# Shaping a nanobody against elongation factor Ts

The surface this nanobody covers on bacterial elongation factor Ts is a stretch of beta strands bordered by loops. Like many such surfaces, it mixes nonpolar side chains with polar groups. Every structure and effect described here is a computed prediction, and none rests on a binding measurement.

Target sequence: MQLAEMIVTDNNGHVYNHPGNNVLAIVFFEGSDSDVAKEIALQVAAMNPTYLDFDAVPADTISELEVKFREELKESGKPENMIEQILKGKLSKALAEDVLFEQEYIRDGSKKIKNIIPEGFTVSSYTRLSVK

Starting nanobody: QVQLQESGGGLVQAGGSLRLSCAASGTTSNIELSGWYRQAPGKEREFVATIVRNGSLVYADSVKGRFTISRDNAKNTVYLQMNSLKPEDTAVYYCAVVVRDGPQYDYWGQGTQVTVSS

Residues are numbered sequentially along each chain, without an antibody numbering scheme. Each variant is made from the current lead and compared with it, and its mutations carry forward only if it becomes the lead. The starting design has no reliably modelled position on the target.

## The CDR2 and CDR3 loops

What happens when the binder changes L to V at position 57, in CDR2, and V to I at position 98, in CDR3?

Prediction: The pair is expected to impair binding. Neither the start nor this variant can be placed with confidence, so contacts cannot explain the difference.

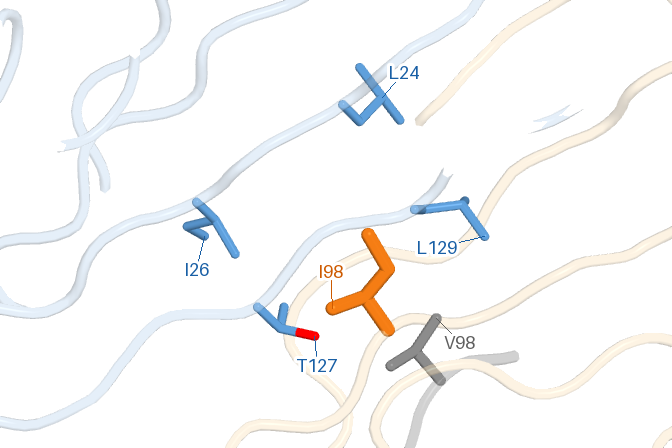
V to I at position 98, with the old side chain gray, the new one orange, and target L24, I26, T127 and L129 blue. Each close-up shows one of several predicted models, with close polar atoms joined by dashes; the discussion ignores those that don't recur across predictions.

What about S to F at position 56, in CDR2, with D to E at position 106, in CDR3?

Prediction: Predicted affinity is far higher, and this variant becomes the current lead. A defined pose emerges, with binder F56 against target I7, V8, G13, V15, I26 and F28, a nonpolar patch suited to a phenyl ring. Binder E106 rests on target L129 and hydrogen bonds to the backbone of S130. Because the mutations arrive together, neither earns sole credit.

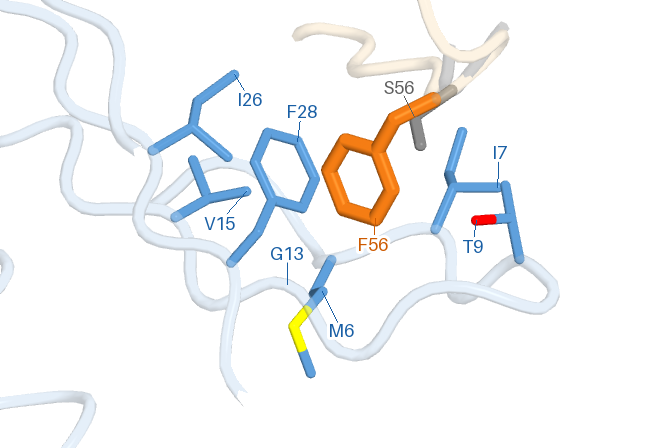
S to F at position 56, with the old binder laid onto the new pose, among target I7, G13, V15, I26 and F28.

## CDR1 and CDR2 over the strands

How does L to V at position 33, in CDR1, fare?

Prediction: It is predicted to diminish binding sharply. Binder L33 grazes target L24, I26, T127 and L129, whereas valine settles against T127 alone. Leucine's longer reach may matter more than its light contacts suggest.

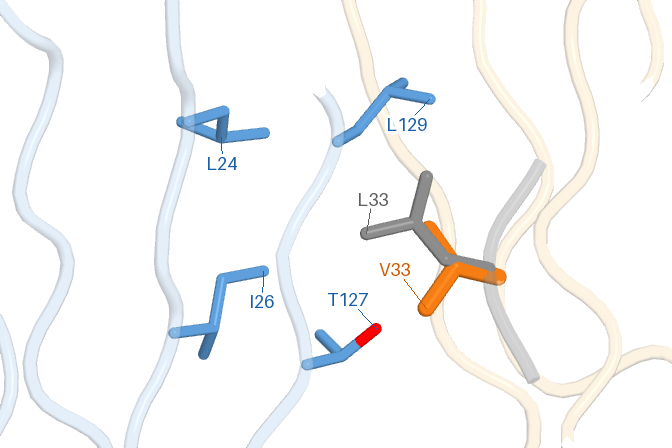
L to V at position 33, near target L24, I26, T127 and L129.

And L to A at position 33?

Prediction: Predicted affinity is lower. Alanine keeps only a faint contact with target T127. It costs less than the larger valine, however, so size alone is not the explanation, and the contacts leave that order unresolved.

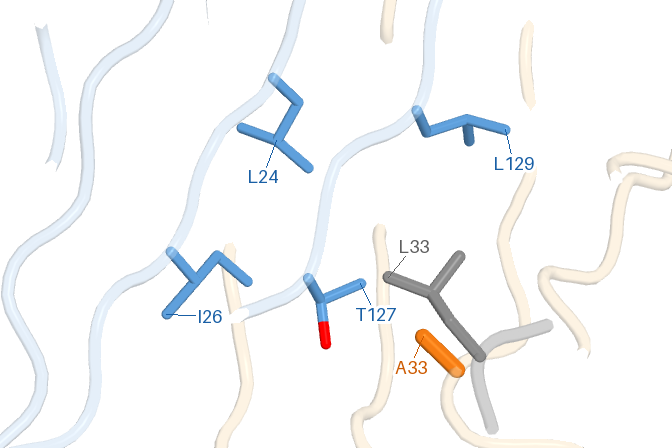
L to A at position 33, facing target L24, I26, T127 and L129.

What follows from F to I at position 56?

Prediction: The mutation is predicted to impair binding. Of phenylalanine's partners on the target, isoleucine keeps only G13 and V15, and the pose shifts. Binder E32, F47 and V52 gain contacts with target T127, N21 and I26, respectively, while binder P103 leaves target T50 and binder E106 loses its hold on S130. Being hydrophobic is apparently not enough here.

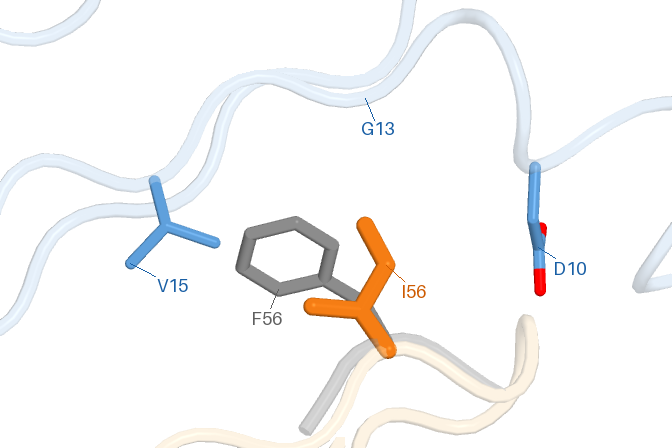
F to I at position 56, with the old binder laid onto the new pose, beside target D10, G13 and V15.

What does N to F at position 54, in CDR2, do?

Prediction: Predicted affinity is much lower. Binder N54 lies against target F28. Two aromatic rings might seem natural partners, but the new phenylalanine finds no stable contact with the target.

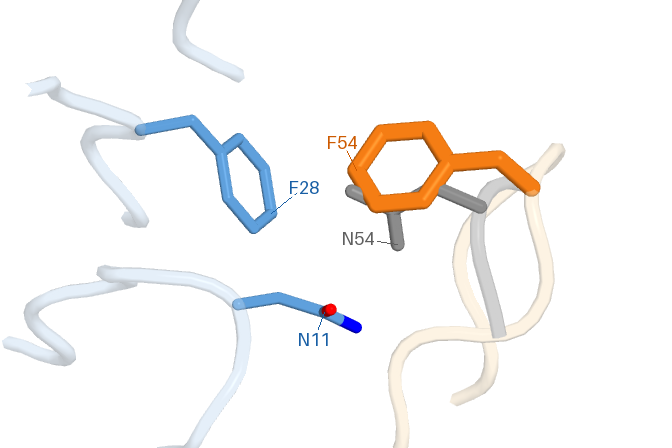
N to F at position 54, near target N11 and F28.

How about N to Y at position 54?

Prediction: This is predicted to impair binding severely, and the nanobody can no longer be placed reliably. Taken with phenylalanine, the result suggests that this part of the loop accommodates bulky rings poorly.

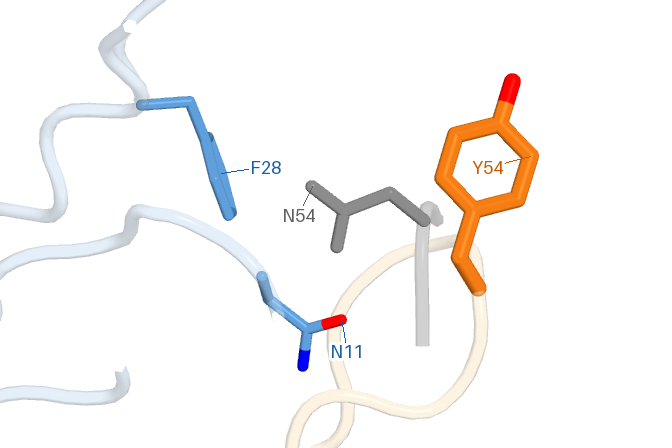
N to Y at position 54, beside target N11 and F28.

What is the effect of L to F at position 33?

Prediction: A large drop in affinity is predicted. The ring presses on target L24, I26, T127 and L129, which leucine only brushes, while binder E106 stops packing against target S130. The extra bulk may disturb the fit nearby, so closer contact need not be better contact.

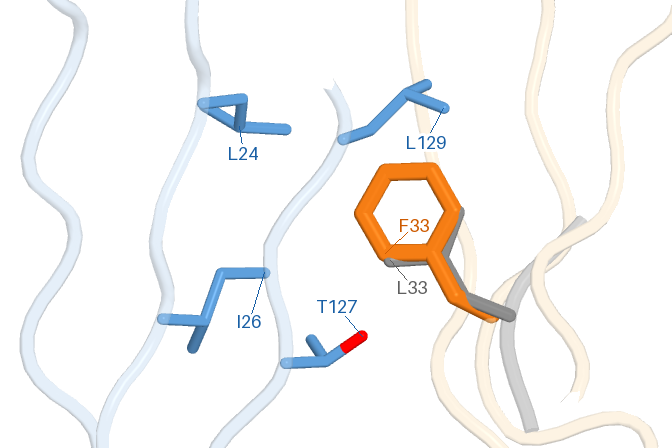
L to F at position 33, among target L24, I26, T127 and L129.

## Where CDR2 and CDR3 meet strands and loops

What if CDR3 takes both A to W at position 96 and P to F at position 103?

Prediction: Together they are predicted to diminish binding greatly. In the lead, binder A96 skims target L129 and binder P103 sits on target T50; the variant has no dependable pose. Crowding by tryptophan and loss of proline's rigidity are both plausible causes, and this variant cannot separate them.

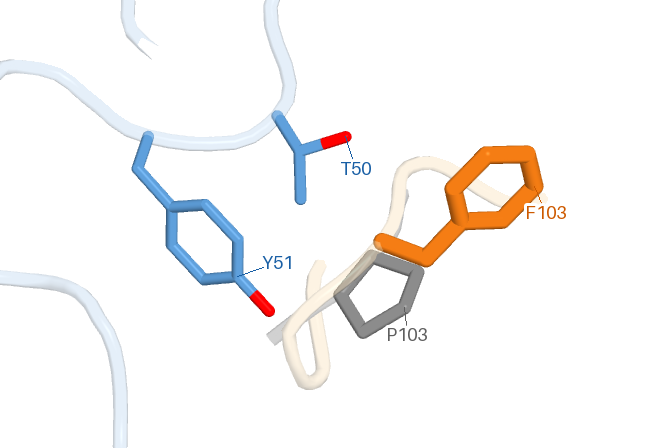
P to F at position 103, with the variant laid onto the earlier design's pose, near target T50 and Y51.

How does F to H at position 56 fare alongside G to K at position 102, in CDR3?

Prediction: Predicted affinity is far lower, and the pose becomes uncertain. Histidine puts a polar ring where binder F56 covers the nonpolar patch. Lysine adds bulk and charge where binder G102 lightly meets target T50 and Y51. Either or both could be responsible.

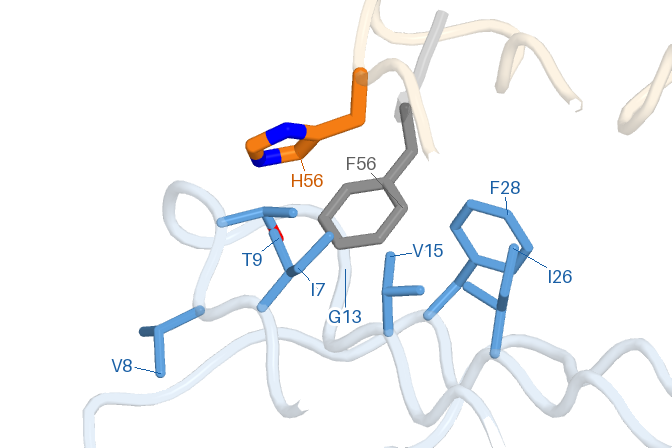
F to H at position 56, with target I7, V8, G13, V15, I26 and F28.

What comes of F to W at position 56?

Prediction: It is predicted to impair binding heavily. Tryptophan keeps target G13 and V15, adds N11 and hydrogen bonds to the D10 backbone, but gives up I7, V8, I26 and F28. Binder F47 gains packing and a backbone hydrogen bond with target N21, while binder P103 and E106 lose their packing on target T50 and S130. The larger ring seems unable to sit where phenylalanine does.

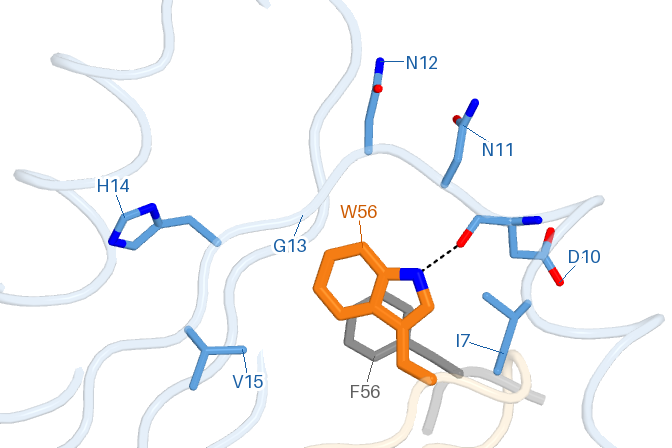
F to W at position 56, near target D10, N11, G13 and V15.

Where does N to D at position 54 take the design?

Prediction: Predicted affinity is lower. Aspartate is close to asparagine in size, yet loses target F28 and finds no lasting replacement, although binder Q104 gains contact with target T127. Bulk cannot be the only constraint here; the neutral amide may matter too.

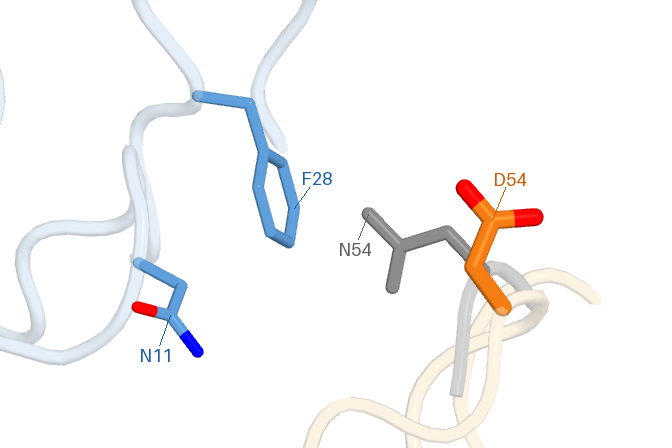
N to D at position 54, with target N11 and F28.

What does P to D at position 103 bring?

Prediction: The mutation is predicted to diminish binding. Proline's packing on target T50 gives way to glancing contacts with T50 and Y51. A new hydrogen bond from binder E32 to target T127 does not compensate, perhaps because the loop is also less rigid.

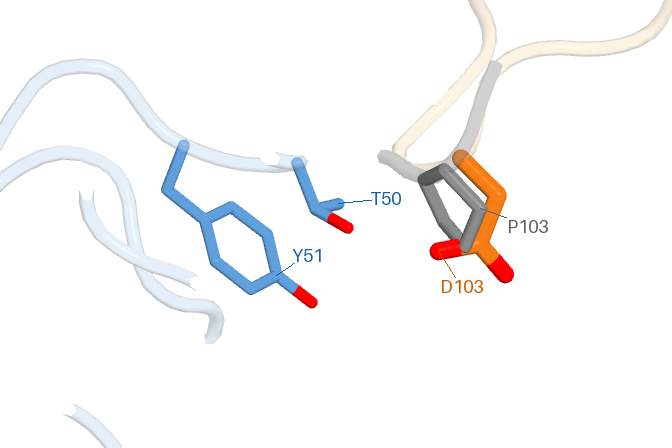
P to D at position 103, beside target T50 and Y51.

## CDR3 along the target's C-terminal strand

What happens with E to N at position 106?

Prediction: It is predicted to boost binding, and the variant becomes the current lead. Asparagine keeps the contact with target L129 and the hydrogen bond to the S130 backbone, though it no longer packs against S130. Binder A96 now rests on target L129 as well. A shorter, uncharged side chain may let the loop sit more comfortably.

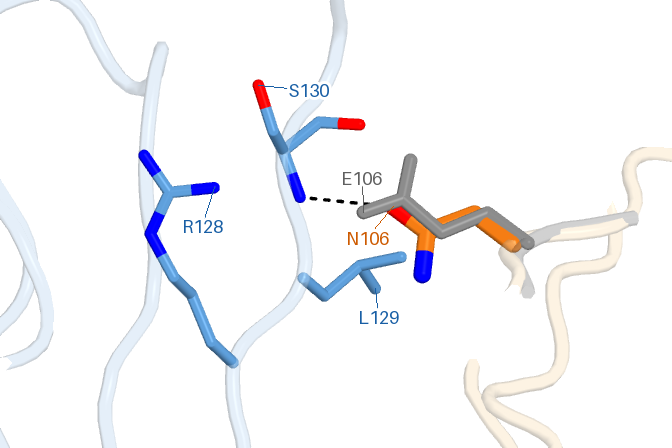
E to N at position 106, along target R128, L129 and S130.

How does Q to R at position 104, in CDR3, compare?

Prediction: Predicted affinity is higher, making this the current lead. Glutamine hydrogen bonds to the backbone of target R128; arginine instead bonds to the backbone of Y126 and lies against that residue. Its long side chain appears to offer enough to outweigh the losses: binder A96 and P103 stop packing on target L129 and T50, and binder R100 gives up its own bond to the Y126 backbone.

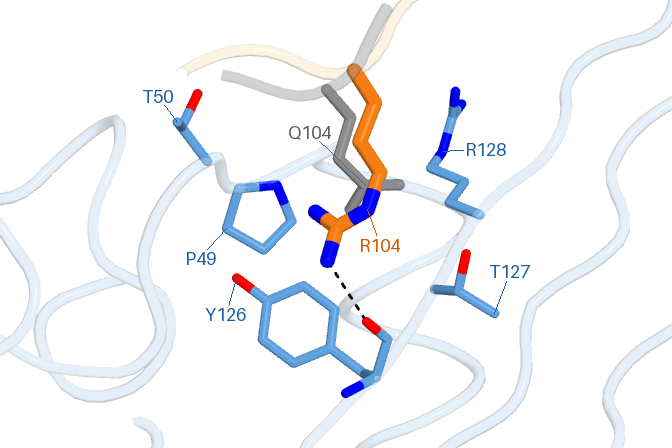
Q to R at position 104, with target P49, T50, Y126, T127 and R128.

## The CDR1 and CDR2 side of the interface

On this lead, what does L to D at position 33 do?

Prediction: It is predicted to impair binding. Aspartate contacts and hydrogen bonds to target T127, but leucine's light touches on L24, I26 and L129 disappear and the pose moves. The new bond probably does not repay placing a charge in such nonpolar surroundings.

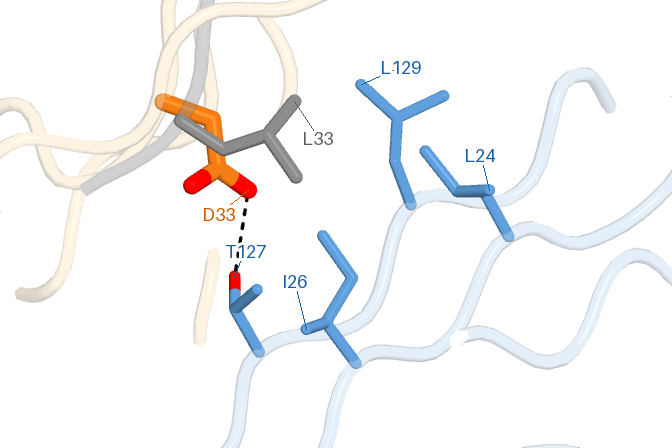
L to D at position 33, near target L24, I26, T127 and L129.

What about L to F at position 33, with binder R104 and N106 in place?

Prediction: Predicted affinity is lower. The ring now packs against target L24 and L129 only. The penalty is milder than on the earlier lead, but leucine is favored in both settings.

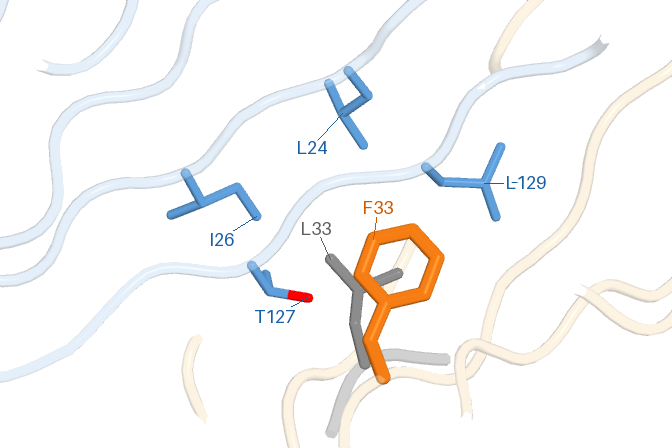
L to F at position 33, beside target L24, I26, T127 and L129.

What results from G to D at position 55, in CDR2?

Prediction: Predicted affinity is essentially unchanged, so the lead keeps glycine. Binder G55 just reaches target I7, V8 and T9, while aspartate makes no persistent contact. Those slight touches seem to contribute little.

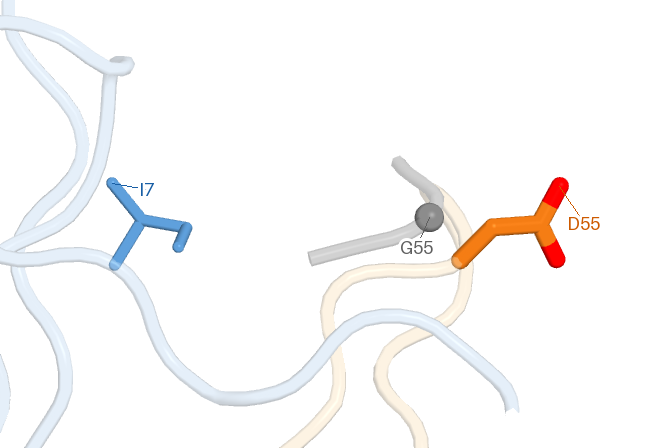
G to D at position 55, near target I7.

## The interface as a whole

The best design carries S to F at position 56, Q to R at position 104 and D to N at position 106, the last by way of glutamate. Its predicted affinity is far higher than the start's, and its interface is modelled with confidence.

Final nanobody: QVQLQESGGGLVQAGGSLRLSCAASGTTSNIELSGWYRQAPGKEREFVATIVRNGFLVYADSVKGRFTISRDNAKNTVYLQMNSLKPEDTAVYYCAVVVRDGPRYNYWGQGTQVTVSS

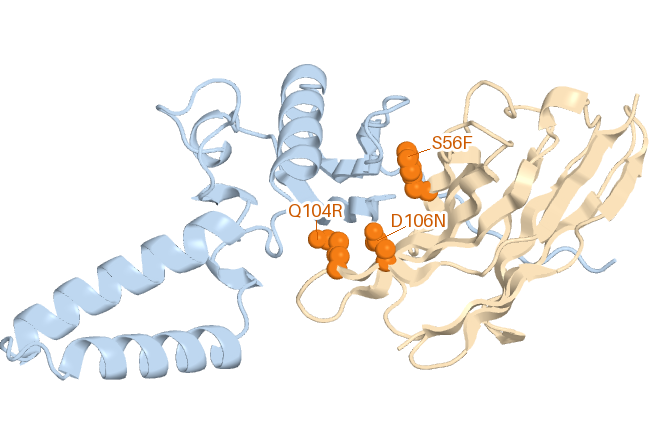
The final complex, with the target pale blue, the binder pale orange and the side chains that differ from the start as orange spheres.

The predictions favor a binder that covers the target's nonpolar strands with side chains of matching shape. At position 56 that means phenylalanine, lying on target G13, V15, I26 and F28, supported by binder V52 and N54 on F28 and binder V58 on V15. Of the residues tried, neutral asparagine suits position 54 best and leucine suits position 33. Binder Y37, V98 and W108 gather around target L129, while framework residues R19, T68 and Y79 reach the target's N-terminal segment.

They also favor CDR3 side chains that hydrogen bond to the target's backbone: a long arginine at position 104 for Y126 and a short, neutral asparagine at position 106 for S130, accompanied by binder R100 at target T50.

They disfavor isoleucine or tryptophan at position 56, aromatic or acidic residues at 54, smaller, aromatic or acidic replacements at 33, and aspartate at 103. On this surface, a mutation that adds a contact while disturbing the surrounding fit is usually predicted to cost more than it gains.